The target is a DUF192 domain-containing protein from Enterocloster.

Target sequence: MVYQLYDEQNRTKLLERVGLADDFWLRFLGLMGRSHLPKGEGLFLKKVGSVHTCFMRFTIQVIYLDRDYRVIAKEVLQPWRCGKLYKRAAHVLETGITDGDNIHIDMILRLESCN

Starting minibinder sequence: SHEEENARPAERLFHIMKEAGRELIEEEGASKEEILGAVRMVKGMALKGIQAAYERSLAEGVDPAEAKALSQARTKALLNEMRRLEEIFQ

The predicted pose of the binder on its target:
Amino acid sequence: MVYQLYDEQNRTKLLERVGLADDFWLRFLGLMGRSHLPKGEGLFLKKVGSVHTCFMRFTIQVIYLDRDYRVIAKEVLQPWRCGKLYKRAAHVLETGITDGDNIHIDMILRLESCN
Amino acid sequence: SHEEENARPAERLFHIMKEAGRELIEEEGASKEEILGAVRMVKGMALKGIQAAYERSLAEGVDPAEAKALSQARTKALLNEMRRLEEIFQ
Repeated sequence: MVYQLYDEQNRTKLLERVGLADDFWLRFLGLMGRSHLPKGEGLFLKKVGSVHTCFMRFTIQVIYLDRDYRVIAKEVLQPWRCGKLYKRAAHVLETGITDGDNIHIDMILRLESCN
Repeated sequence: SHEEENARPAERLFHIMKEAGRELIEEEGASKEEILGAVRMVKGMALKGIQAAYERSLAEGVDPAEAKALSQARTKALLNEMRRLEEIFQ
């Protein structure tokens, strides 16, 4: 299932093709095996507070969300790293660096399914 | 079944890690021992993740027998594939 990501407050589209990882294997596999993440793509990991980049092939931007989908933290994570633990993180969005640079602390994010 | 549902993603993990491990050795100069260490680290993280998913399911009211069966199926699939990786890189 593919989604689009929006800034709820400004009603602007942030990403065109966001995958949803809402089960154990989808969350654990993440972006492993991919050679890159094209502009406009991302992966939304539901109900997760931390991430890993073991066996990943490229650097990503990790965006931490609270239960209300508010951006509370961001970090750039190279392959072979574990992400930081944030007490209030309920979900994580993974993007490419440039796409992630457009997503700021305190934005409220919204996923919409593509019809 | 739980076994069938978990076998495919575990096999996908195996193939990703096998190809990445071979590439790291051949293209980046990694040793087999470095790849084995990474495989063991991923196994450990996955086992912790399976336990956390089990605990979350119980907290959300999932039937305990169903939560346990799924946790066991995930663990079995993971360990089978990680054993295959360890044999390849030892």

All structures and binding effects described here are predicted by computation, and none has been measured.

The first trial, N6->I/I16->L, is predicted to destabilize the complex severely. In the starting design, which serves as the reference, both residues lie on helix 1: N6 hydrogen-bonds to target W25, and I16 rests against target M32 and G33. Isoleucine cannot form that side-chain hydrogen bond, and leucine branches at a different carbon from the residue it replaces. The variant has no reliable modelled placement on the target, so neither explanation can be checked.

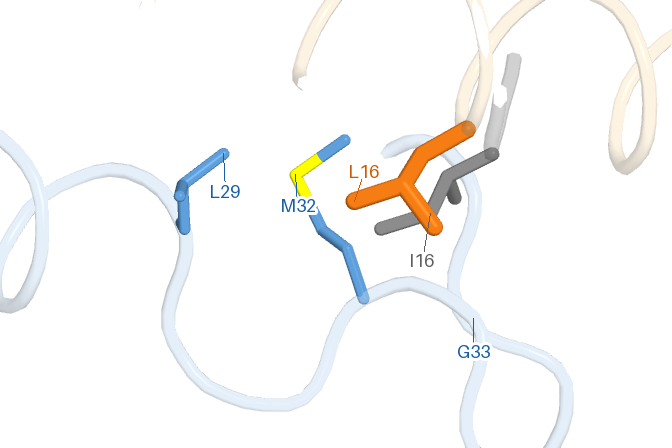
I16->L near target L29, M32 and G33, with the old side chain in gray, the new one in orange and target residues in blue. These views use one predicted model apiece and draw its polar contacts as dashes; some don't hold up in repeat predictions, and the text doesn't count them.

Trial 2, N6->S/A20->M/L24->K/A38->H, is expected to help. Binder S6 keeps the hydrogen bond to target W25 and adds close contact with it. Further along helix 1, A20 touches only target F55, whereas the long, flexible methionine also reaches M56 and R57. Binder K24 lies against target W80, as the leucine did. On helix 2, H38 keeps the alanine's contacts with target F55 and W80 and adds C54, which binder V42 gives up. Fuller coverage of this largely nonpolar patch is a plausible reason for the gain, though no single replacement can be credited. All four are carried into the new reference.

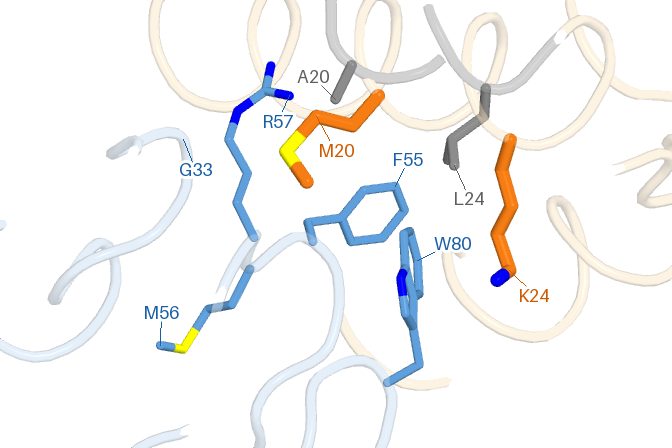
A20->M and L24->K with target G33, F55, M56, R57 and W80.

With I16->M/E23->Q/M41->P/E60->Y, trial 3 is far less likely to bind, by the model. In the reference, I16 meets target M32 and G33, M41 meets target C82, and E23 and E60 form salt bridges with target R57 and K47, respectively. The replacements remove both negative charges and put a proline inside helix 2, where it may disrupt backbone hydrogen bonding. No dependable bound arrangement emerges, and the cause stays unresolved.

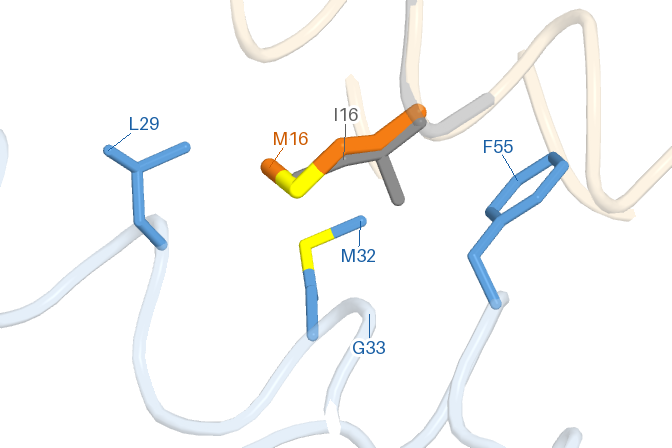
I16->M with target L29, M32, G33 and F55.

Trial 4, P9->S/R74->H, is predicted to be neutral. Binder S9 touches target W25, as the proline did. On helix 3, H74 keeps the arginine's contact with target F24 and meets W25 through a hydrogen bond, while binder S6 loses its hold on W25. These changes may offset one another, and the reference is retained.

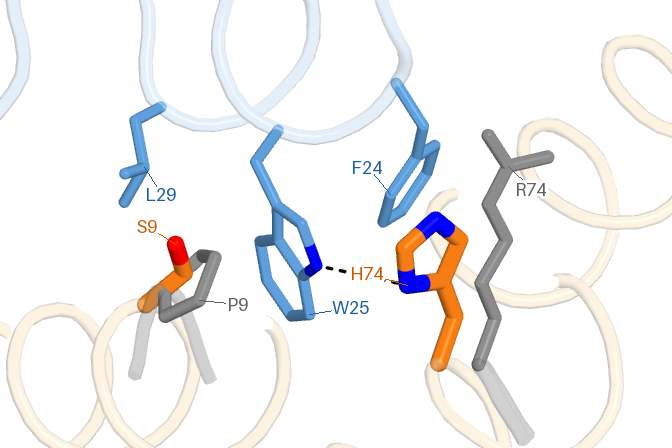
R74->H and P9->S with target F24, W25 and L29.

In trial 5, I16->V/E19->R leaves the modelled interaction about as strong as before. The shorter valine still reaches target M32 but loses G33, which binder M20 picks up. Binder E19 only grazes target R57, and arginine places a like charge beside it. Any repulsion seems small or compensated, perhaps by the new contact between binder R12 and target L29. Neither replacement is kept.

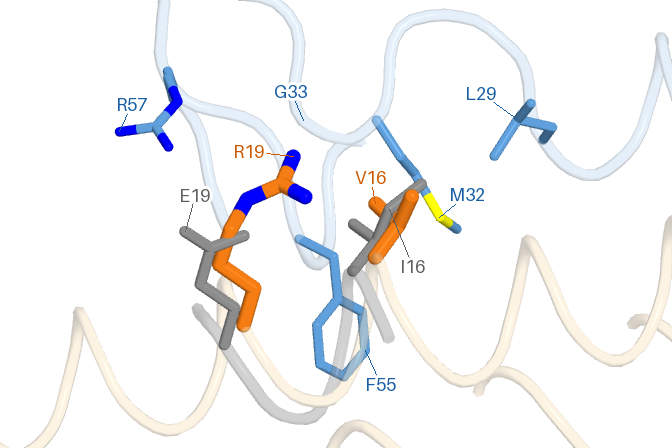
I16->V and E19->R with target L29, M32, G33, F55 and R57.

G21->A, in trial 6, is expected to make no real difference and is set aside. Alanine generally suits a helix better than glycine, but either residue at this helix 1 position only brushes target F55.

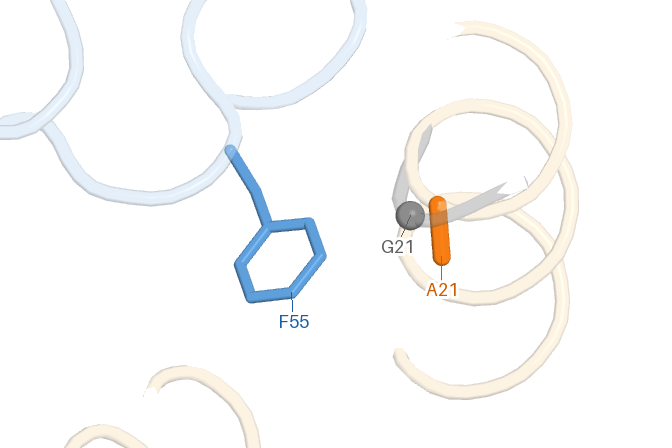
G21->A beside target F55.

Trial 7, E23->M, is also predicted to be neutral. The binder loses this glutamate's salt bridge to target R57, and the methionine finds no lasting partner. Nearby, binder M20 trades target M56 for W80, and V39 reaches target F55. The salt bridge thus appears dispensable, as exposed charge pairs often are because water competes for them. The reference keeps E23.

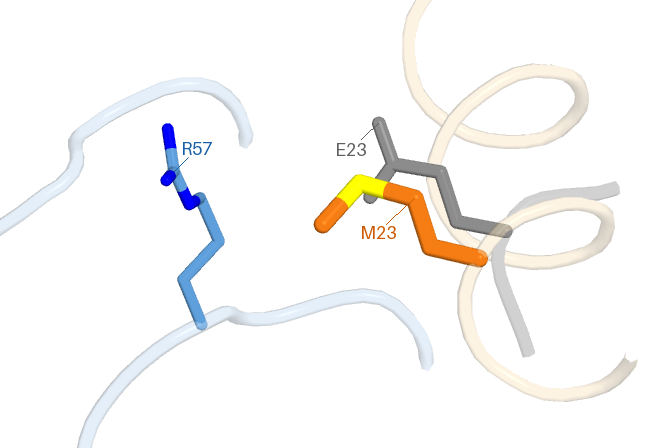
E23->M beside target R57.

The modelled interaction is essentially unchanged in trial 8, S6->E/E23->M/R56->P/E60->Q. Binder E6 still hydrogen-bonds to target W25, and M23 again has no stable partner. On helix 2, proline removes the contact of R56 with target K47, along with its unfavorable proximity to target R27. Binder Q60 merely skims K47, where the glutamate formed a salt bridge. That pairing does not appear essential either, although relief of repulsion could mask a cost. The set is not adopted.

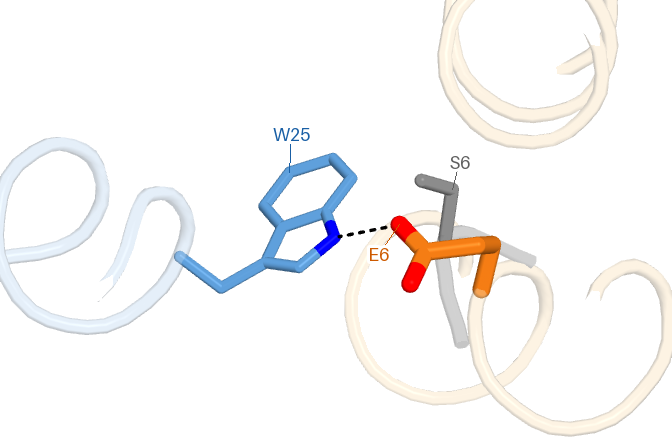
S6->E beside target W25.

Trial 9, A10->E/E23->D, is expected to hurt. Binder D23 preserves the salt bridge to target R57, and E10, like the alanine, lies against target W25. However, binder S6 and R74 both lose their contacts with that tryptophan. A larger, charged residue at position 10 may unsettle its surroundings, but aspartate is also a poorer helix former than glutamate, so either replacement could contribute. Both are dropped.

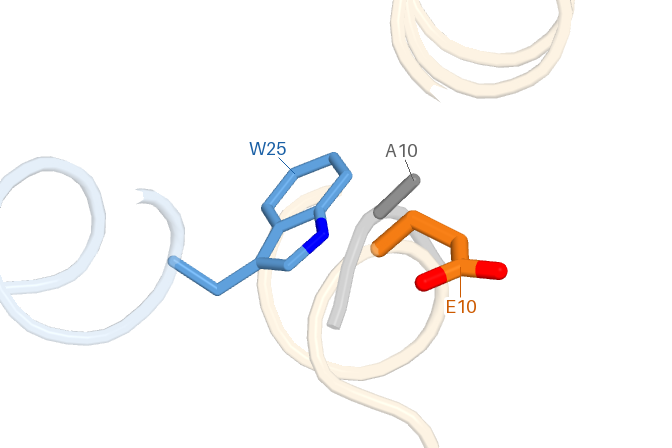
A10->E beside target W25.

In trial 10, L13->F/E19->D/E23->Y/E60->D is predicted to be strongly deleterious. On helix 1, L13 sits among target F28, L29 and M32; phenylalanine keeps the first two but exchanges M32 for W25. Binder D19 and Y23 make no persistent contact with target R57, and the shorter D60 no longer pairs with target K47. The rigid ring at position 13 may fit poorly, but its effect cannot be separated from the rest. The reference stands.

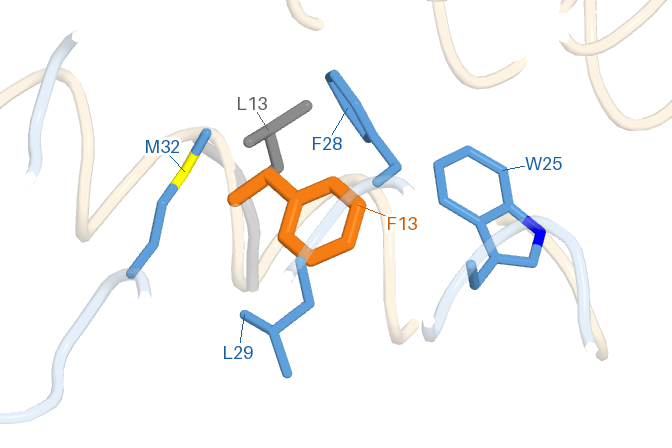
L13->F with target W25, F28, L29 and M32.

Trial 11 makes E23->Y alone, and the modelled interaction gets weaker. The salt bridge to target R57 disappears, and binder M20 shifts from target M56 to W80. Methionine at position 23 caused both changes without a penalty, so they do not explain this result. The tyrosine is discarded, and it may account for part of the loss in trial 10.

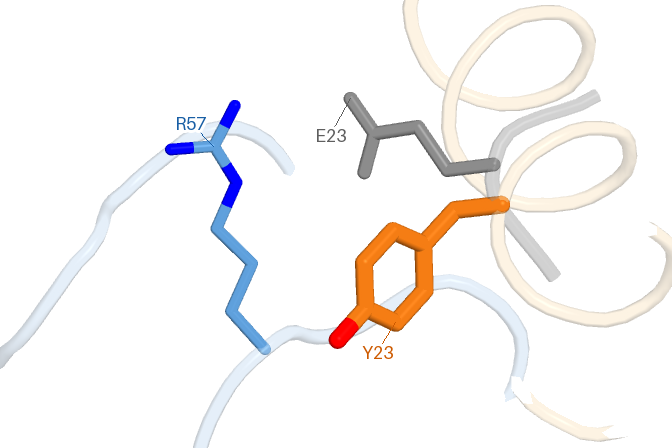
E23->Y beside target R57.

For trial 12, E23->K/K24->E, the prediction is a greatly destabilized complex. Binder E24 stays against target W80 and even gains a hydrogen bond to it, while K23 loses the link to target R57. Reversing the charge near that arginine may be costly, and glutamate may suit the tryptophan's electron-rich ring less well than lysine does. The trial cannot distinguish these possibilities, and neither replacement is kept.

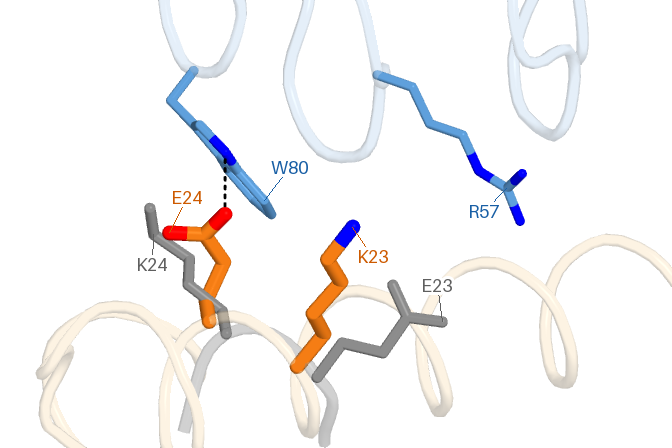
K24->E and E23->K with target R57 and W80.

A46->G, in trial 13, is predicted to stabilize the complex. The alanine on helix 2 presses against target F28, whereas glycine makes only slight contact with target F24 and F28. Elsewhere, binder L78 on helix 3 now reaches F28, and M17 reaches target M32. Removing the methyl group probably lets the phenylalanine settle between the helices, outweighing glycine's usual cost to helix stability. G46 joins the reference.

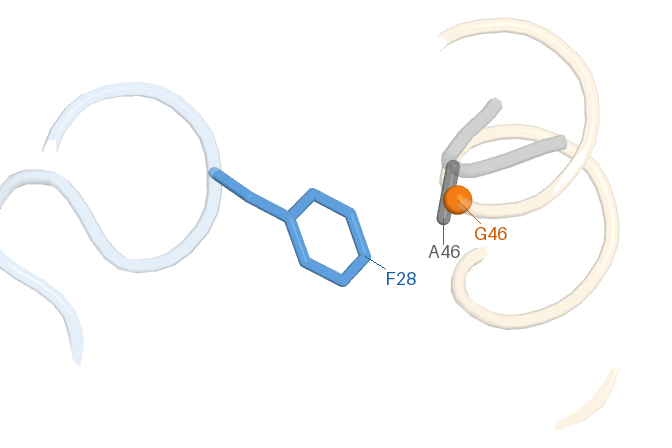
A46->G beside target F28.

Trial 14, L13->Y/E19->M, is expected to hurt badly. Like phenylalanine before it, binder Y13 contacts target W25, F28 and L29 but not M32, and it adds a hydrogen bond to the L29 backbone. Methionine removes the salt bridge that E19 forms with target R57 in the current reference. Binder S6 also loses its hydrogen bond to target W25, and I16 loses target G33. Both trials with a ring at position 13 fare poorly, which suggests crowding, although both also replace E19. The reference is unchanged.

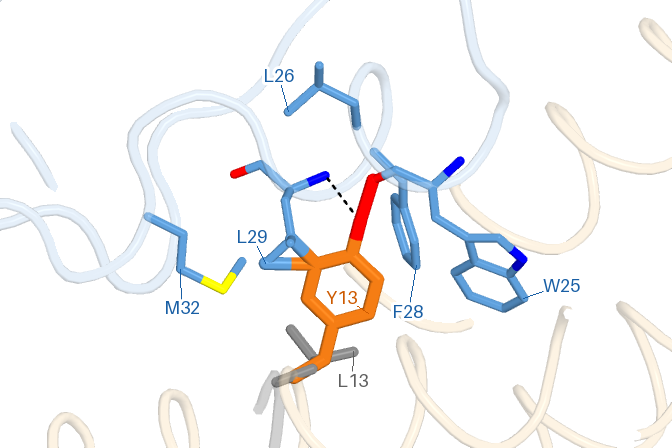
L13->Y with target W25, L26, F28, L29 and M32.

The predicted effect of E5->G in trial 15 is negligible. This position near the start of helix 1 is at the fringe of target W25 with either residue, so little contact is at stake. E5 stays.

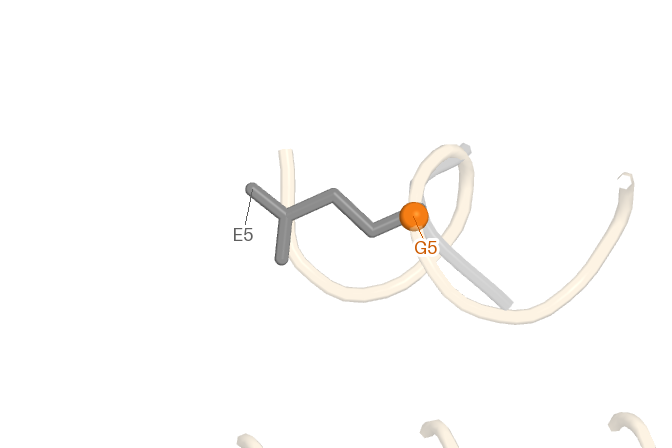
E5->G, with no target residue near enough to be drawn.

Trial 16, L13->I/A53->D, is predicted to be beneficial. Binder I13 contacts target W25, F28 and L29 and gives up M32, just as the aromatic residues did, so losing M32 is unlikely to explain their poor results by itself. On helix 2, A53 has no regular partner, but aspartate forms a salt bridge with target R27. Binder I35 and V39 also reach target F55, and M41 reaches target H52. The compact side chain, the new charge pair or both may be responsible, and both replacements are kept.

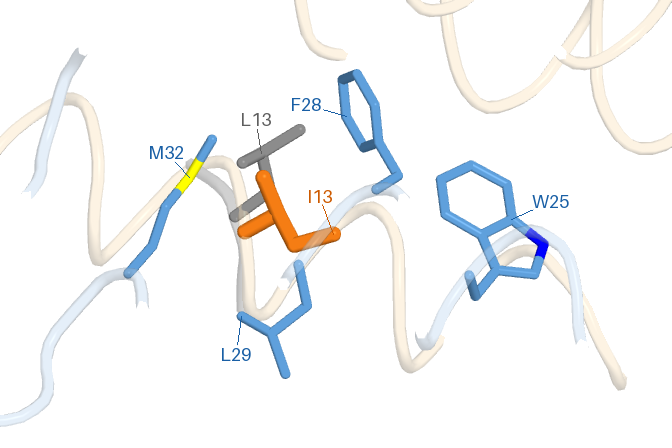
L13->I with target W25, F28, L29 and M32.

This design is the best overall and is predicted to bind far better than the start, with a confidently modelled interface. It carries N6->S/L13->I/A20->M/L24->K/A38->H/A46->G/A53->D.

Final sequence: SHEEESARPAERIFHIMKEMGREKIEEEGASKEEILGHVRMVKGMGLKGIQADYERSLAEGVDPAEAKALSQARTKALLNEMRRLEEIFQ

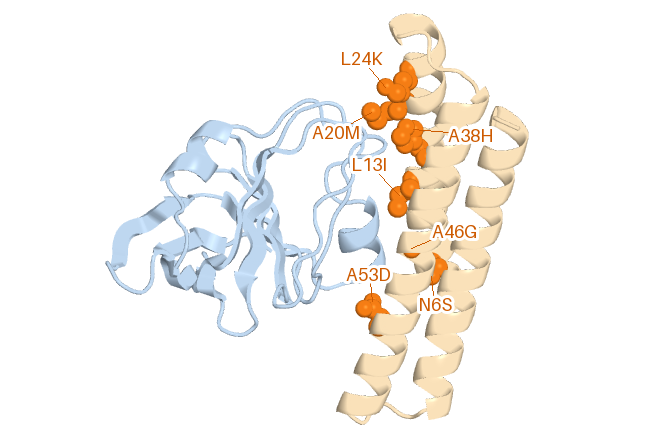
The final complex, with the target in pale blue, the binder in pale orange and side chains that differ from the start as orange spheres.

The predictions favor a binder that fits closely around two largely nonpolar regions of the target. At target F24, W25, F28 and L29, they favor a hydrogen-bonding residue at binder position 6, alanine at 10, a compact aliphatic residue at 13 and glycine at 46, the only gain traced to a single replacement. Binder I50, R74 and L78 complete this region. Beside target M32, position 16 is best left as isoleucine or valine. At target C54, F55 and W80, the favored combination is binder M20, K24 and H38, supported by the nonpolar M17, I35, V39, M41 and V42.

Around these regions, the favored design sets acidic residues against the target's basic ones: binder D53 with R27, E19 and E23 with R57, and E60 with K47. The pairs made by E23 and E60 appear optional. Tyrosine at binder position 23 is disfavored on its own. Rings at 13, glutamate at 10, isoleucine at 6, leucine or methionine at 16, proline at 41 and the charge swap at 23 and 24 are also best avoided, though the evidence against each comes only from combined replacements.